The target is the recombinase RecT from Gammaproteobacteria.

Target sequence: MSTALATLAGKLAERVGMDSVDPQELITTLRQTAFKGDASDAQFIALLIVANQYGLNPWTKEIYAFPDKQNGIVPVVGVA

Starting antibody Fv, with VH and VL each numbered sequentially: VH: EVTLKESGPALVKPTQTLTLTCTFSGFSLGTNSPGVGWIRQPPGKALEWLANIYYKDKKRYNPSLKNRLTISKDTSKNQVVLTMTNMDPVDTATYYCARRKHRYLDVWGQGTMVTVSS VL: DIQMTQSPSSLSASVGDRVTITCLASEDVADYLAWYQQKPGKAPKLLIYAADSLASGVPSRFSGSGSGTDYTLTISSLQPEDFATYYCQQLGYPPYTFGGGTKVEIK

Folding the sequences together gives this model.
């Protein structure tokens, strides 16, 4: 897990109140809820930046993403 | 108000197994709840992290203790139990439990002193 | 395991002094860094979490800074109640190790 990804995930987890997850489980949980397993670290970082900008929780599917060309993402605000 | 309290024996003989119970109030171990961790401090020495547990039974242990530790929970009783096998005089310490948020330990119990001697 | 090297191990200061304590991690801990205060015979108390966030009820004279491997706790104007031992802890990468502590004594 890259340090940049860990830093962004920790900041977002604090913002959205994810107290129930061990730090090393954040990325595993995110892959299960926000992307389907084969996204790059860059794509996860992009999602976390967008999620943090809007204060949306990707671990509860308030926001998720599809992969796009050239390590991009298509963010989608989920069902609330 | 959130509180945690450690209980267990004050004196343990070498090779015996230590069982400590953390009883807490003001929160429960639920789906979005913080976890509980155990920390010890030998007299006059630094703090040492031992273990933590979350509701979904995710457990982490200090590998320096070579599988001597077992942590478990009873969510209906608001209790977390730490078991430490093969006690030695070097394990003499104050043992704390604390509420584990994602990135910190925010509320600590008062601690319980455990002395290991013959 | 991530080693947390705290310095100094002790210091003497006067009321009103600016006090700086450093914590050096052997690897990047991604701002998963907390500071605790401990007085003799008492449990530790959280001061700072996430490297720079002040815990509830902690006076504003306490501040945290740093990133990566280098972290600092600052007390801007030392008060009589601040004489204690201070610990850092990283909480990102198990085992969740503490620094060796810094004892702040009255001069």
């Amino acid at each position: 897990m890259s340090t940049a990804l860990a830093t962004l995930a920790g900041k977002l987890a604090e913002r959205v109140g994810m107290d129930s997850v061990d730090p090393q489980e954040l990325i595993t949980t995110l892959r299960q809820t926000a992307f389907k397993g084969d996204a790059s670290d860059a794509q996860f970082i992009a999602l976390l930046i967008v999620a943090n900008q809007y204060g949306l929780n990707p671990w509860t599917k308030e926001i998720y993403a599809f992969p796009d060309k050239q390590n991009g993402i298509v963010p989608v605000v989920g069902v609330a | 108000e959130v509180t945690l309290k450690e209980s267990g024996p004050a004196l343990v003989k070498p090779t015996q197994t230590l069982t400590l119970t953390c009883t807490f109030s003001g929160f429960s171990l639920g789906t979005n709840s913080p976890g509980v961790g155990w920390i010890r401090q030998p007299p006059g020495k630094a703090l040492e992290w031992l273990a933590n547990i979350y509701y979904k039974d995710k457990k982490r242990y200090n590998p320096s203790l070579k599988n001597r530790l077992t942590i478990s929970k009873d969510t209906s009783k608001n209790q977390v139990v730490l078991t430490m096998t093969n006690m030695d005089p070097v394990d003499t310490a104050t043992y704390y439990c604390a509420r584990r948020k994602h990135r910190y330990l925010d509320v600590w119990g008062q601690g319980t002193m455990v002395t290991v001697s013959s | 395991d991530i080693q947390m090297t705290q310095s100094p191990s002790s210091l003497s200061a006067s009321v009103g002094d600016r006090v700086t304590i450093t914590c050096l991690a052997s690897e990047d801990v991604a701002d998963y860094l907390a500071w605790y205060q401990q007085k003799p015979g008492k449990a530790p108390k959280l001061l700072i979490y996430a490297a720079d966030s002040l815990a509830s009820g902690v006076p504003s004279r306490f501040s945290g800074s740093g990133s990566g491997t280098d972290y600092t706790l600052t007390i801007s104007s030392l008060q009589p109640e601040d004489f204690a031992t201070y610990y850092c802890q990283q909480l990102g990468y198990p085992p969740y190790t503490f620094g060796g502590g810094t004892k702040v004594e009255i001069k």

All structures and effects on binding described here are computed, and none has been tested by experiment.

The first mutant carries VH R60E and VL Y32E. In the starting design, which serves as the template, VH R60 in CDR-H2 forms salt bridges with target D22 and E25, while VL Y32 in CDR-L1 rests against target G10 and P23 and hydrogen-bonds to the G10 backbone. The pair is strongly disfavored by the calculation. No reliable binding pose emerges, plausibly because one glutamate faces an acidic patch and the other replaces a packing ring.

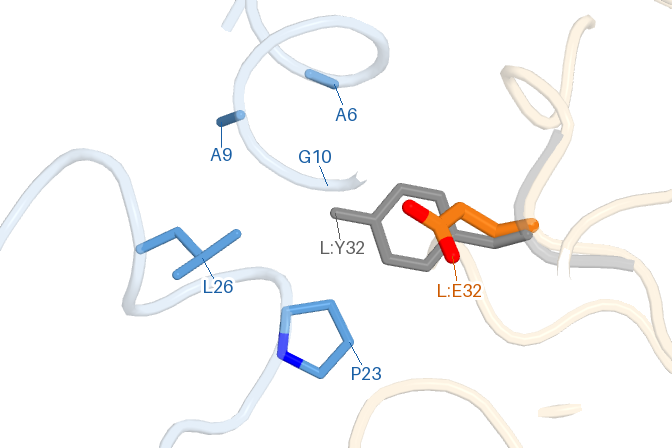
VL Y32E is laid onto the template's pose near target A6, G10 and P23, with the old side chain gray, the new one orange and target residues blue. Only one of the repeated predictions is pictured each time, with dashes for its possible hydrogen bonds; the text goes by what most predictions agree on, which may be fewer bonds.

VH R60Q replaces the same arginine with a neutral amide, and VL D28Q alters a CDR-L1 residue that touches target T3. The modelled interaction gets much weaker, and the complex again cannot be placed with confidence. Losing the positive charge near target D22 and E25 may be harmful even without repulsion, although the VL substitution could contribute.

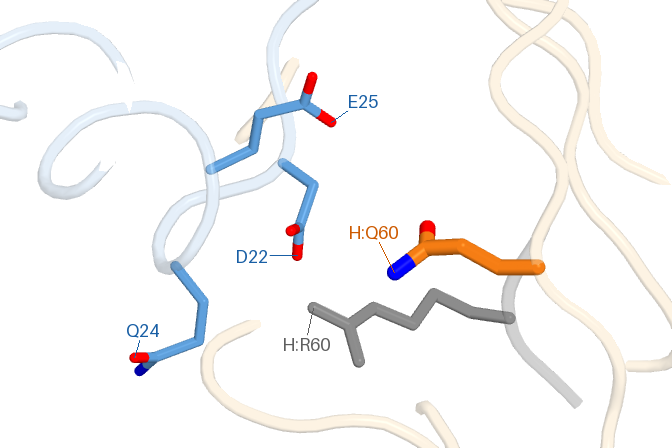
VH R60Q is shown with target D22, Q24 and E25.

In CDR-L3, VL G92F and P94A change a glycine whose backbone hydrogen-bonds to target Q24 and a proline that lies against the same residue. This mutant is predicted to strengthen binding greatly and becomes the template. VL F92 keeps the backbone bond and adds packing against target A6, whereas VL A94 makes no lasting contact. VL A30 trades its contact with target A6 for a backbone bond to T7. Covering the small helical alanine with a ring is a likely benefit, but the two substitutions are not tested apart.

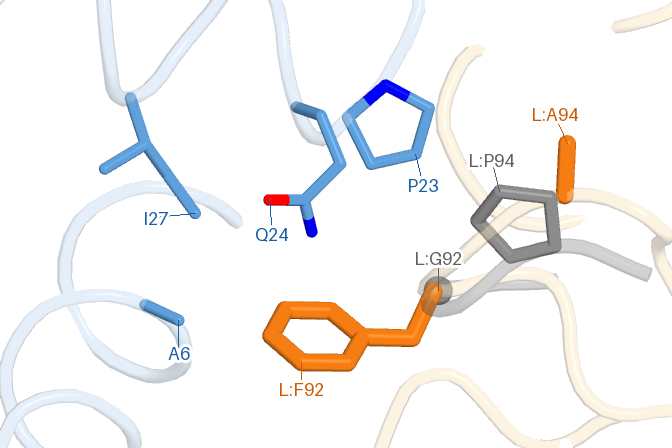
VL G92F and P94A are shown with target A6, P23, Q24 and I27.

The next mutant combines VH H102V with VL Y96M. The CDR-H3 histidine contacts target P23 and L26 and hydrogen-bonds with D19 and the V21 backbone; the CDR-L3 tyrosine hydrogen-bonds to target D22. Predicted binding is about the same, so the template stays. The valine lies against target D19 and P23, while the methionine only grazes D22. Nonpolar packing may offset the lost polar contacts.

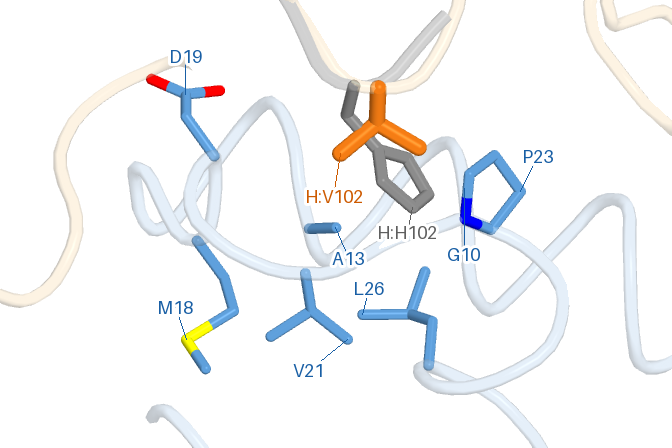
VH H102V is shown among target G10, D19, V21, P23 and L26.

VH S33Q changes a CDR-H1 serine at the fringe of target D19 and S20, and VL Y93Q removes a ring that rests on target Q24. The calculation has no clear preference, and neither substitution is kept. Both glutamines make only glancing contact, suggesting that these side chains contribute little. Meanwhile, VH H102 shifts from target P23 and L26 toward A13 and E14.

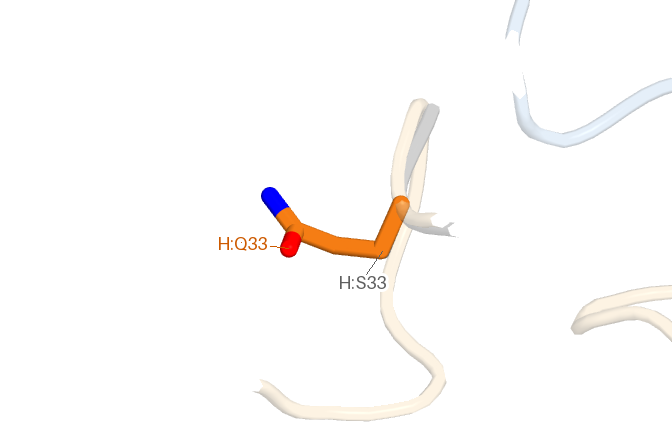
VH S33Q is shown with no target residue close enough to be drawn.

VH P34A replaces a CDR-H1 proline lying against target D19, while VH Y104R replaces a CDR-H3 tyrosine that touches and hydrogen-bonds to target E14. The modelled interaction gets stronger, and both substitutions enter the template. The VH A34 backbone now bonds to target S20, and VH R104 forms a salt bridge with target E14. VH Y54 also gains a hydrogen bond to target D22, and VH H102 pairs backbone to backbone with target D19. Better charge matching and release of the proline's backbone constraint may both help.

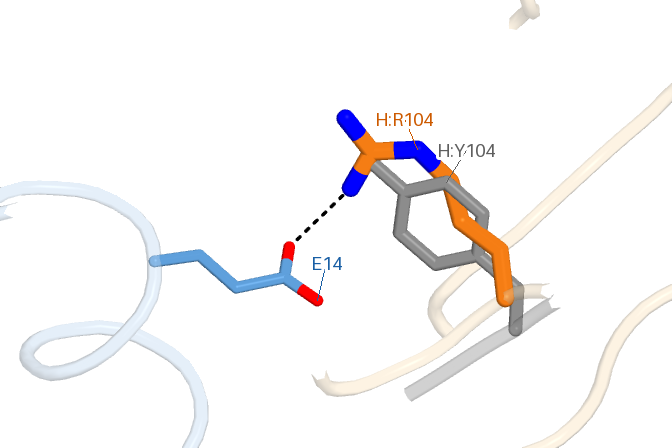
VH Y104R is shown beside target E14.

VH A34Q enlarges the new alanine, whose backbone bonds to target S20, and VL Y49G strips away a framework ring that brushes target E14. Together they are predicted to weaken binding greatly. Neither new residue holds a target contact, and target D22 loses its hydrogen bond with VH Y54 and its packing with VH R60. Glutamine may fit poorly here, or the framework ring may support neighboring loops.

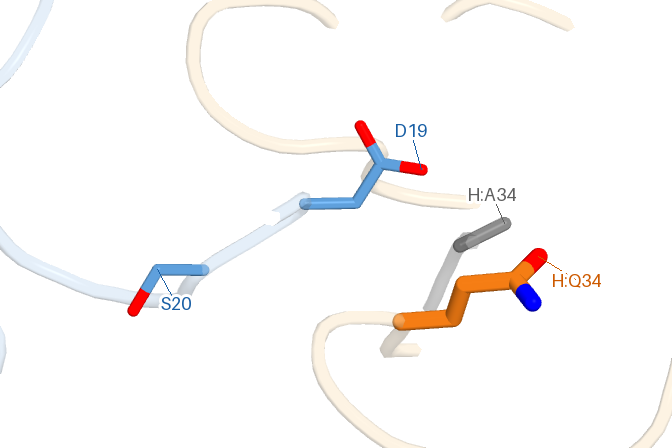
VH A34Q is shown with target D19 and S20.

VL F92D and Y96V remove two CDR-L3 rings, the first covering target A6 and the second hydrogen-bonding to target D22. The calculation strongly disfavors the mutant and finds no dependable pose. Aspartate is probably a poor partner for a nonpolar patch on an acidic target, and valine may leave a gap beside it.

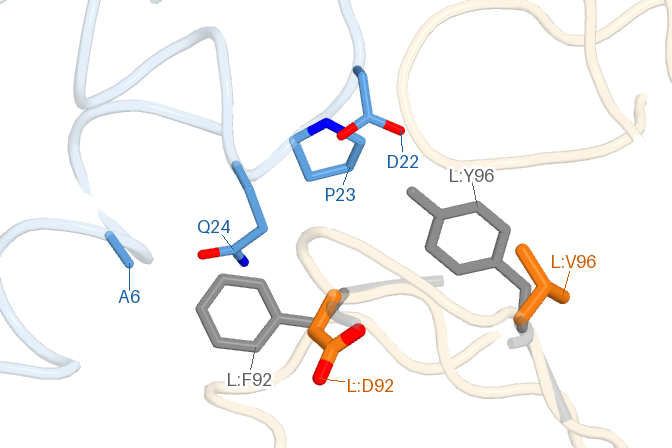
VL F92D and Y96V are laid onto the template's pose near target A6, D22, P23 and Q24.

VH Y54Q and VL Y96I each replace a tyrosine that hydrogen-bonds to target D22; the VH ring, in CDR-H2, also lies along target S20, V21 and D22. The modelled interaction gets weaker. The glutamine reaches only target S20, touching it and bonding to its backbone, and the isoleucine has no persistent contact. The salt bridge between VH K58 and target E25 also disappears. Reduced coverage of the target loop is a reasonable explanation.

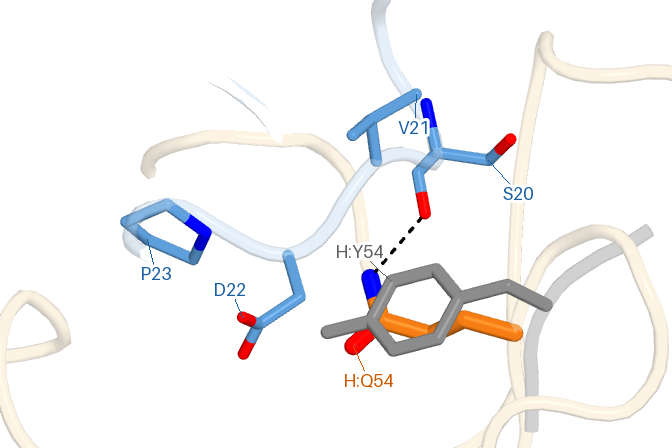
VH Y54Q is shown along target S20, V21, D22 and P23.

In CDR-H3, VH K101G removes a salt bridge to target D19, and VH H102L replaces the histidine now nestled among target G10, A13, D19, P23 and L26. Binding is predicted to change little, and the template is retained. Leucine preserves most of that packing and the backbone pairing with target D19. VH R104 gains a salt bridge to the same aspartate, which may compensate for the missing lysine.

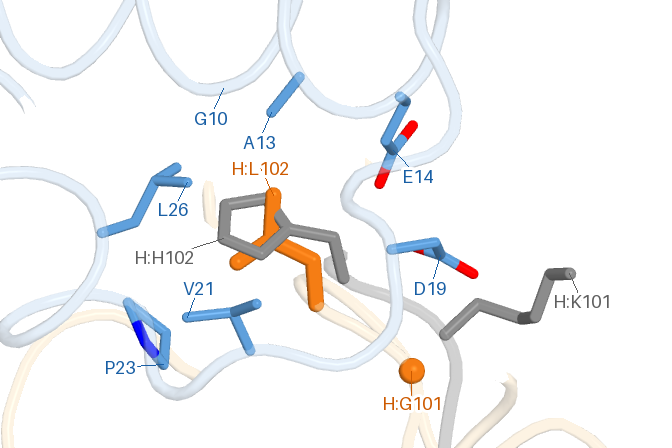
VH H102L and K101G are shown with target G10, D19, V21, P23 and L26.

VL F92Y adds a hydroxyl to the ring over target A6, while VL Y96F removes the hydroxyl that bonds to target D22. The modelled interaction is essentially unchanged, and the mutant is set aside. VL Y92 still covers target A6 but loses the backbone bond to Q24, and VL F96 settles against target P23. The rings appear to matter more than their hydroxyls.

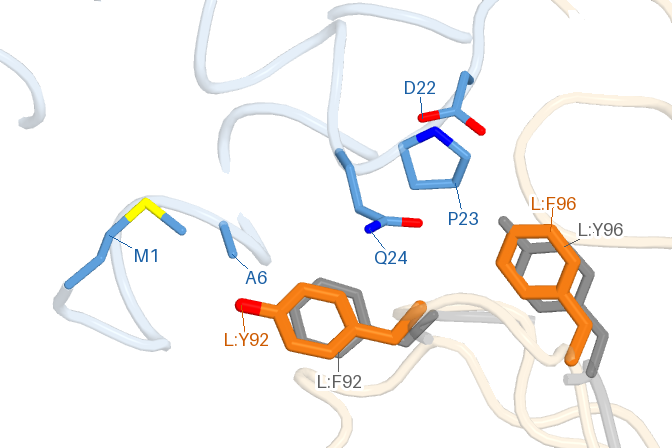
VL F92Y and Y96F are shown with target A6, D22, P23 and Q24.

VH S33Y and H102Y put tyrosines at the edge of target D19 and S20 and in the histidine's niche between target G10, P23 and L26. A large weakening of binding is predicted, with no trustworthy pose. The niche may be too tight for tyrosine, though added bulk in CDR-H1 could also interfere.

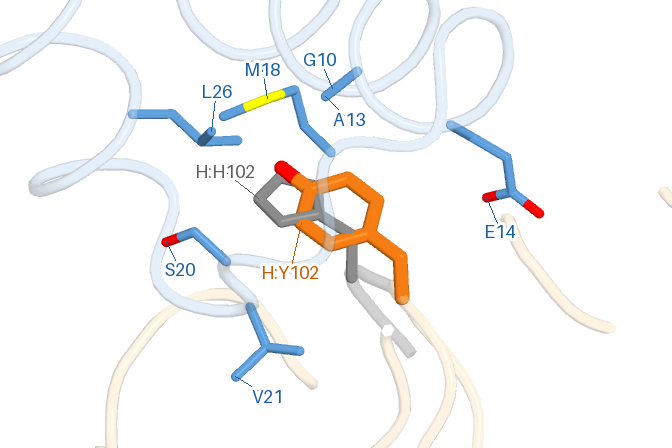
VH H102Y is shown with target G10, A13, E14, V21 and L26.

VH H102R is then paired with VL Y32W, changing two residues that both contact target G10 and P23. This combination is heavily disfavored by the calculation, which cannot settle on a pose. Both replacements are larger and may crowd the same small surface; arginine also brings charge into a largely nonpolar site.

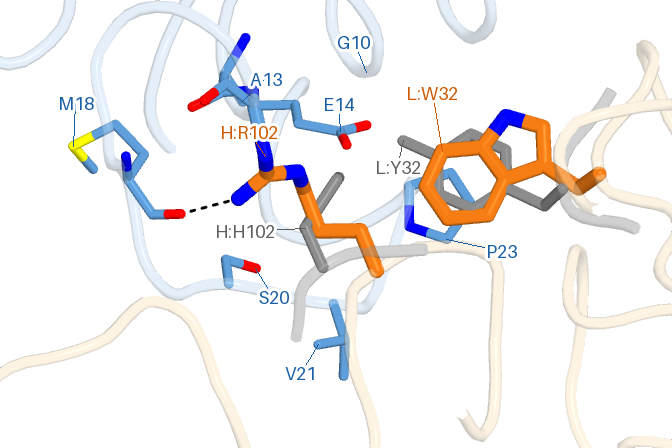
VH H102R and VL Y32W are shown with target G10, A13, E14, V21 and P23.

VH R104K exchanges the cation paired with target E14, and VL A30R lengthens a CDR-L1 residue that touches target A6 and bonds through its backbone to T7. The mutant is predicted to weaken binding. Lysine fails to hold the salt bridge, perhaps because its reach is shorter. VL R30 contacts target M1, T3 and A6, but its neighbors VL D28, D31 and Y32 lose packing, suggesting that the long side chain displaces the loop.

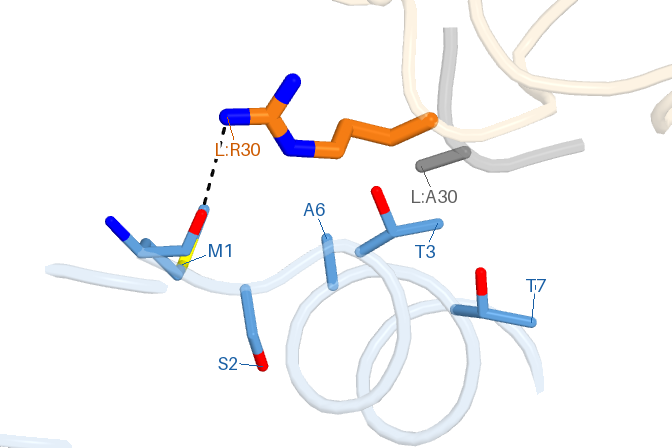
VL A30R is shown with target M1, T3, A6 and T7.

VH R103K alters a CDR-H3 arginine that runs along target G10, K11 and E14 and forms a salt bridge with E14. It comes with VL Y32V, which removes the ring over target G10 and P23. The modelled interaction gets far weaker, and no convincing pose remains. Because glycine leaves the target helix exposed, flat guanidinium and aromatic groups may cover it better than these replacements can.

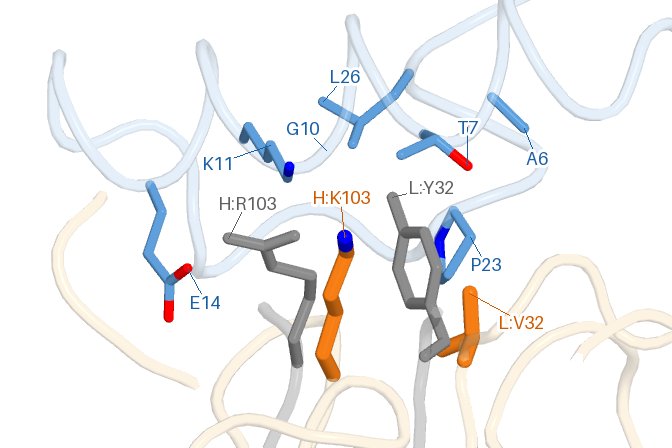
VH R103K and VL Y32V are shown with target G10, K11, E14 and P23.

VH Y55R changes a CDR-H2 tyrosine that touches target S20 and bonds to it through the backbone, while VH H102L again replaces the histidine between target G10, P23 and L26. The pair is favored by the calculation and becomes the template. Leucine fits against target G10, D19, V21, P23 and L26, keeping the backbone pairing with D19. VH R104 adds a salt bridge to target D19, and VL Y32 bonds to the target A6 backbone. VH R55 has no stable contact, so the contacts do not explain its role. Since H102L with K101G was neutral, the gain may reflect leucine with the lysine retained, extra positive charge near an acidic target, or both.

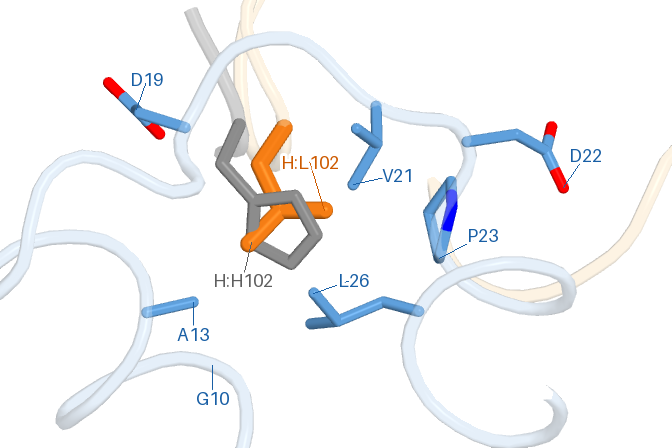
VH H102L is shown among target G10, D19, V21, P23 and L26.

In CDR-H2, VH Y54F removes the hydroxyl bonded to target D22, and VH K58Y replaces a lysine resting against target E25. The calculation rates the mutant about level with the template, which stays. VH F54 covers target S20, V21 and D22, and VH Y58 maintains contact with target E25. Packing seems to count for more here than the hydroxyl or the charge.

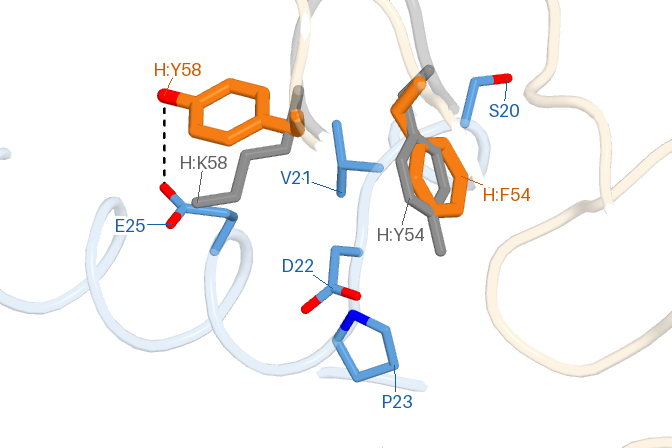
VH Y54F and K58Y are shown with target S20, V21, D22 and E25.

VH L102F enlarges the leucine between target G10, P23 and L26, and VL A30W enlarges the alanine beside target T3 and T7. Binding is predicted to weaken sharply. Phenylalanine reaches target A13 and E14 but loses the backbone pairing with D19, while tryptophan contacts target M1, A6 and I27. VH Y54 loses its packing along the target loop, and VH R104 its salt bridge to target D19. The larger rings probably make their contacts by pushing other parts of the interface out of register.

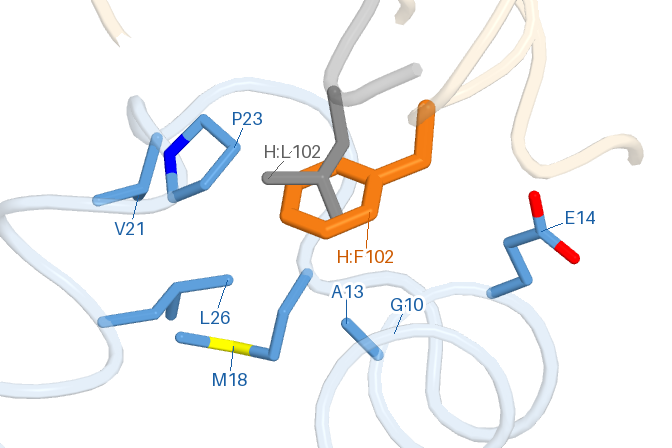
VH L102F is shown with target G10, A13, E14, P23 and L26.

The best design of the series carries VH P34A, Y55R, H102L and Y104R with VL G92F and P94A, and is strongly favored over the starting design by the calculation.

Its sequence: VH: EVTLKESGPALVKPTQTLTLTCTFSGFSLGTNSAGVGWIRQPPGKALEWLANIYRKDKKRYNPSLKNRLTISKDTSKNQVVLTMTNMDPVDTATYYCARRKLRRLDVWGQGTMVTVSS VL: DIQMTQSPSSLSASVGDRVTITCLASEDVADYLAWYQQKPGKAPKLLIYAADSLASGVPSRFSGSGSGTDYTLTISSLQPEDFATYYCQQLFYAPYTFGGGTKVEIK

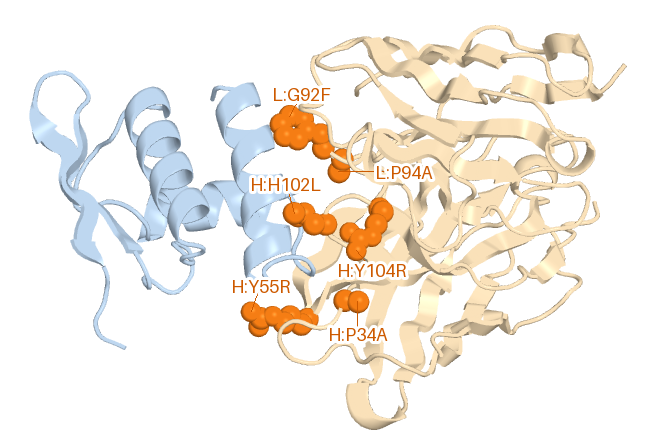
The whole final complex is shown with the target pale blue, the binder pale orange and side chains that differ from the start as orange spheres.

The predictions favor a binder that meets this target's acidic residues with arginines: VH R60 at target D22, VH R103 at target E14, and VH R104 at target E14 and D19. In the niche formed by target G10, V21, P23 and L26, they favor a medium-sized side chain at VH 102, with leucine in the best design and histidine or valine also accommodated. Aromatic rings complete the interface, with VH Y54 or F54 along target V21 and D22, VL Y32 against target A6 and P23, and VL F92 or Y92 over target A6. Alanine suits VH 34 and VL 30, where the backbone can approach the target, and VL 96 accepts tyrosine, phenylalanine or methionine.

Because every mutant carries two substitutions, preferences at single positions remain inferences. With that limit, the predictions argue against acidic residues at VH 60, VL 32 or VL 92, against arginine or a six-membered ring at VH 102, and against bulky side chains at VL 30. They also discourage valine or isoleucine at VL 96, replacing VL Y32, and giving up the interface arginines, even for lysine.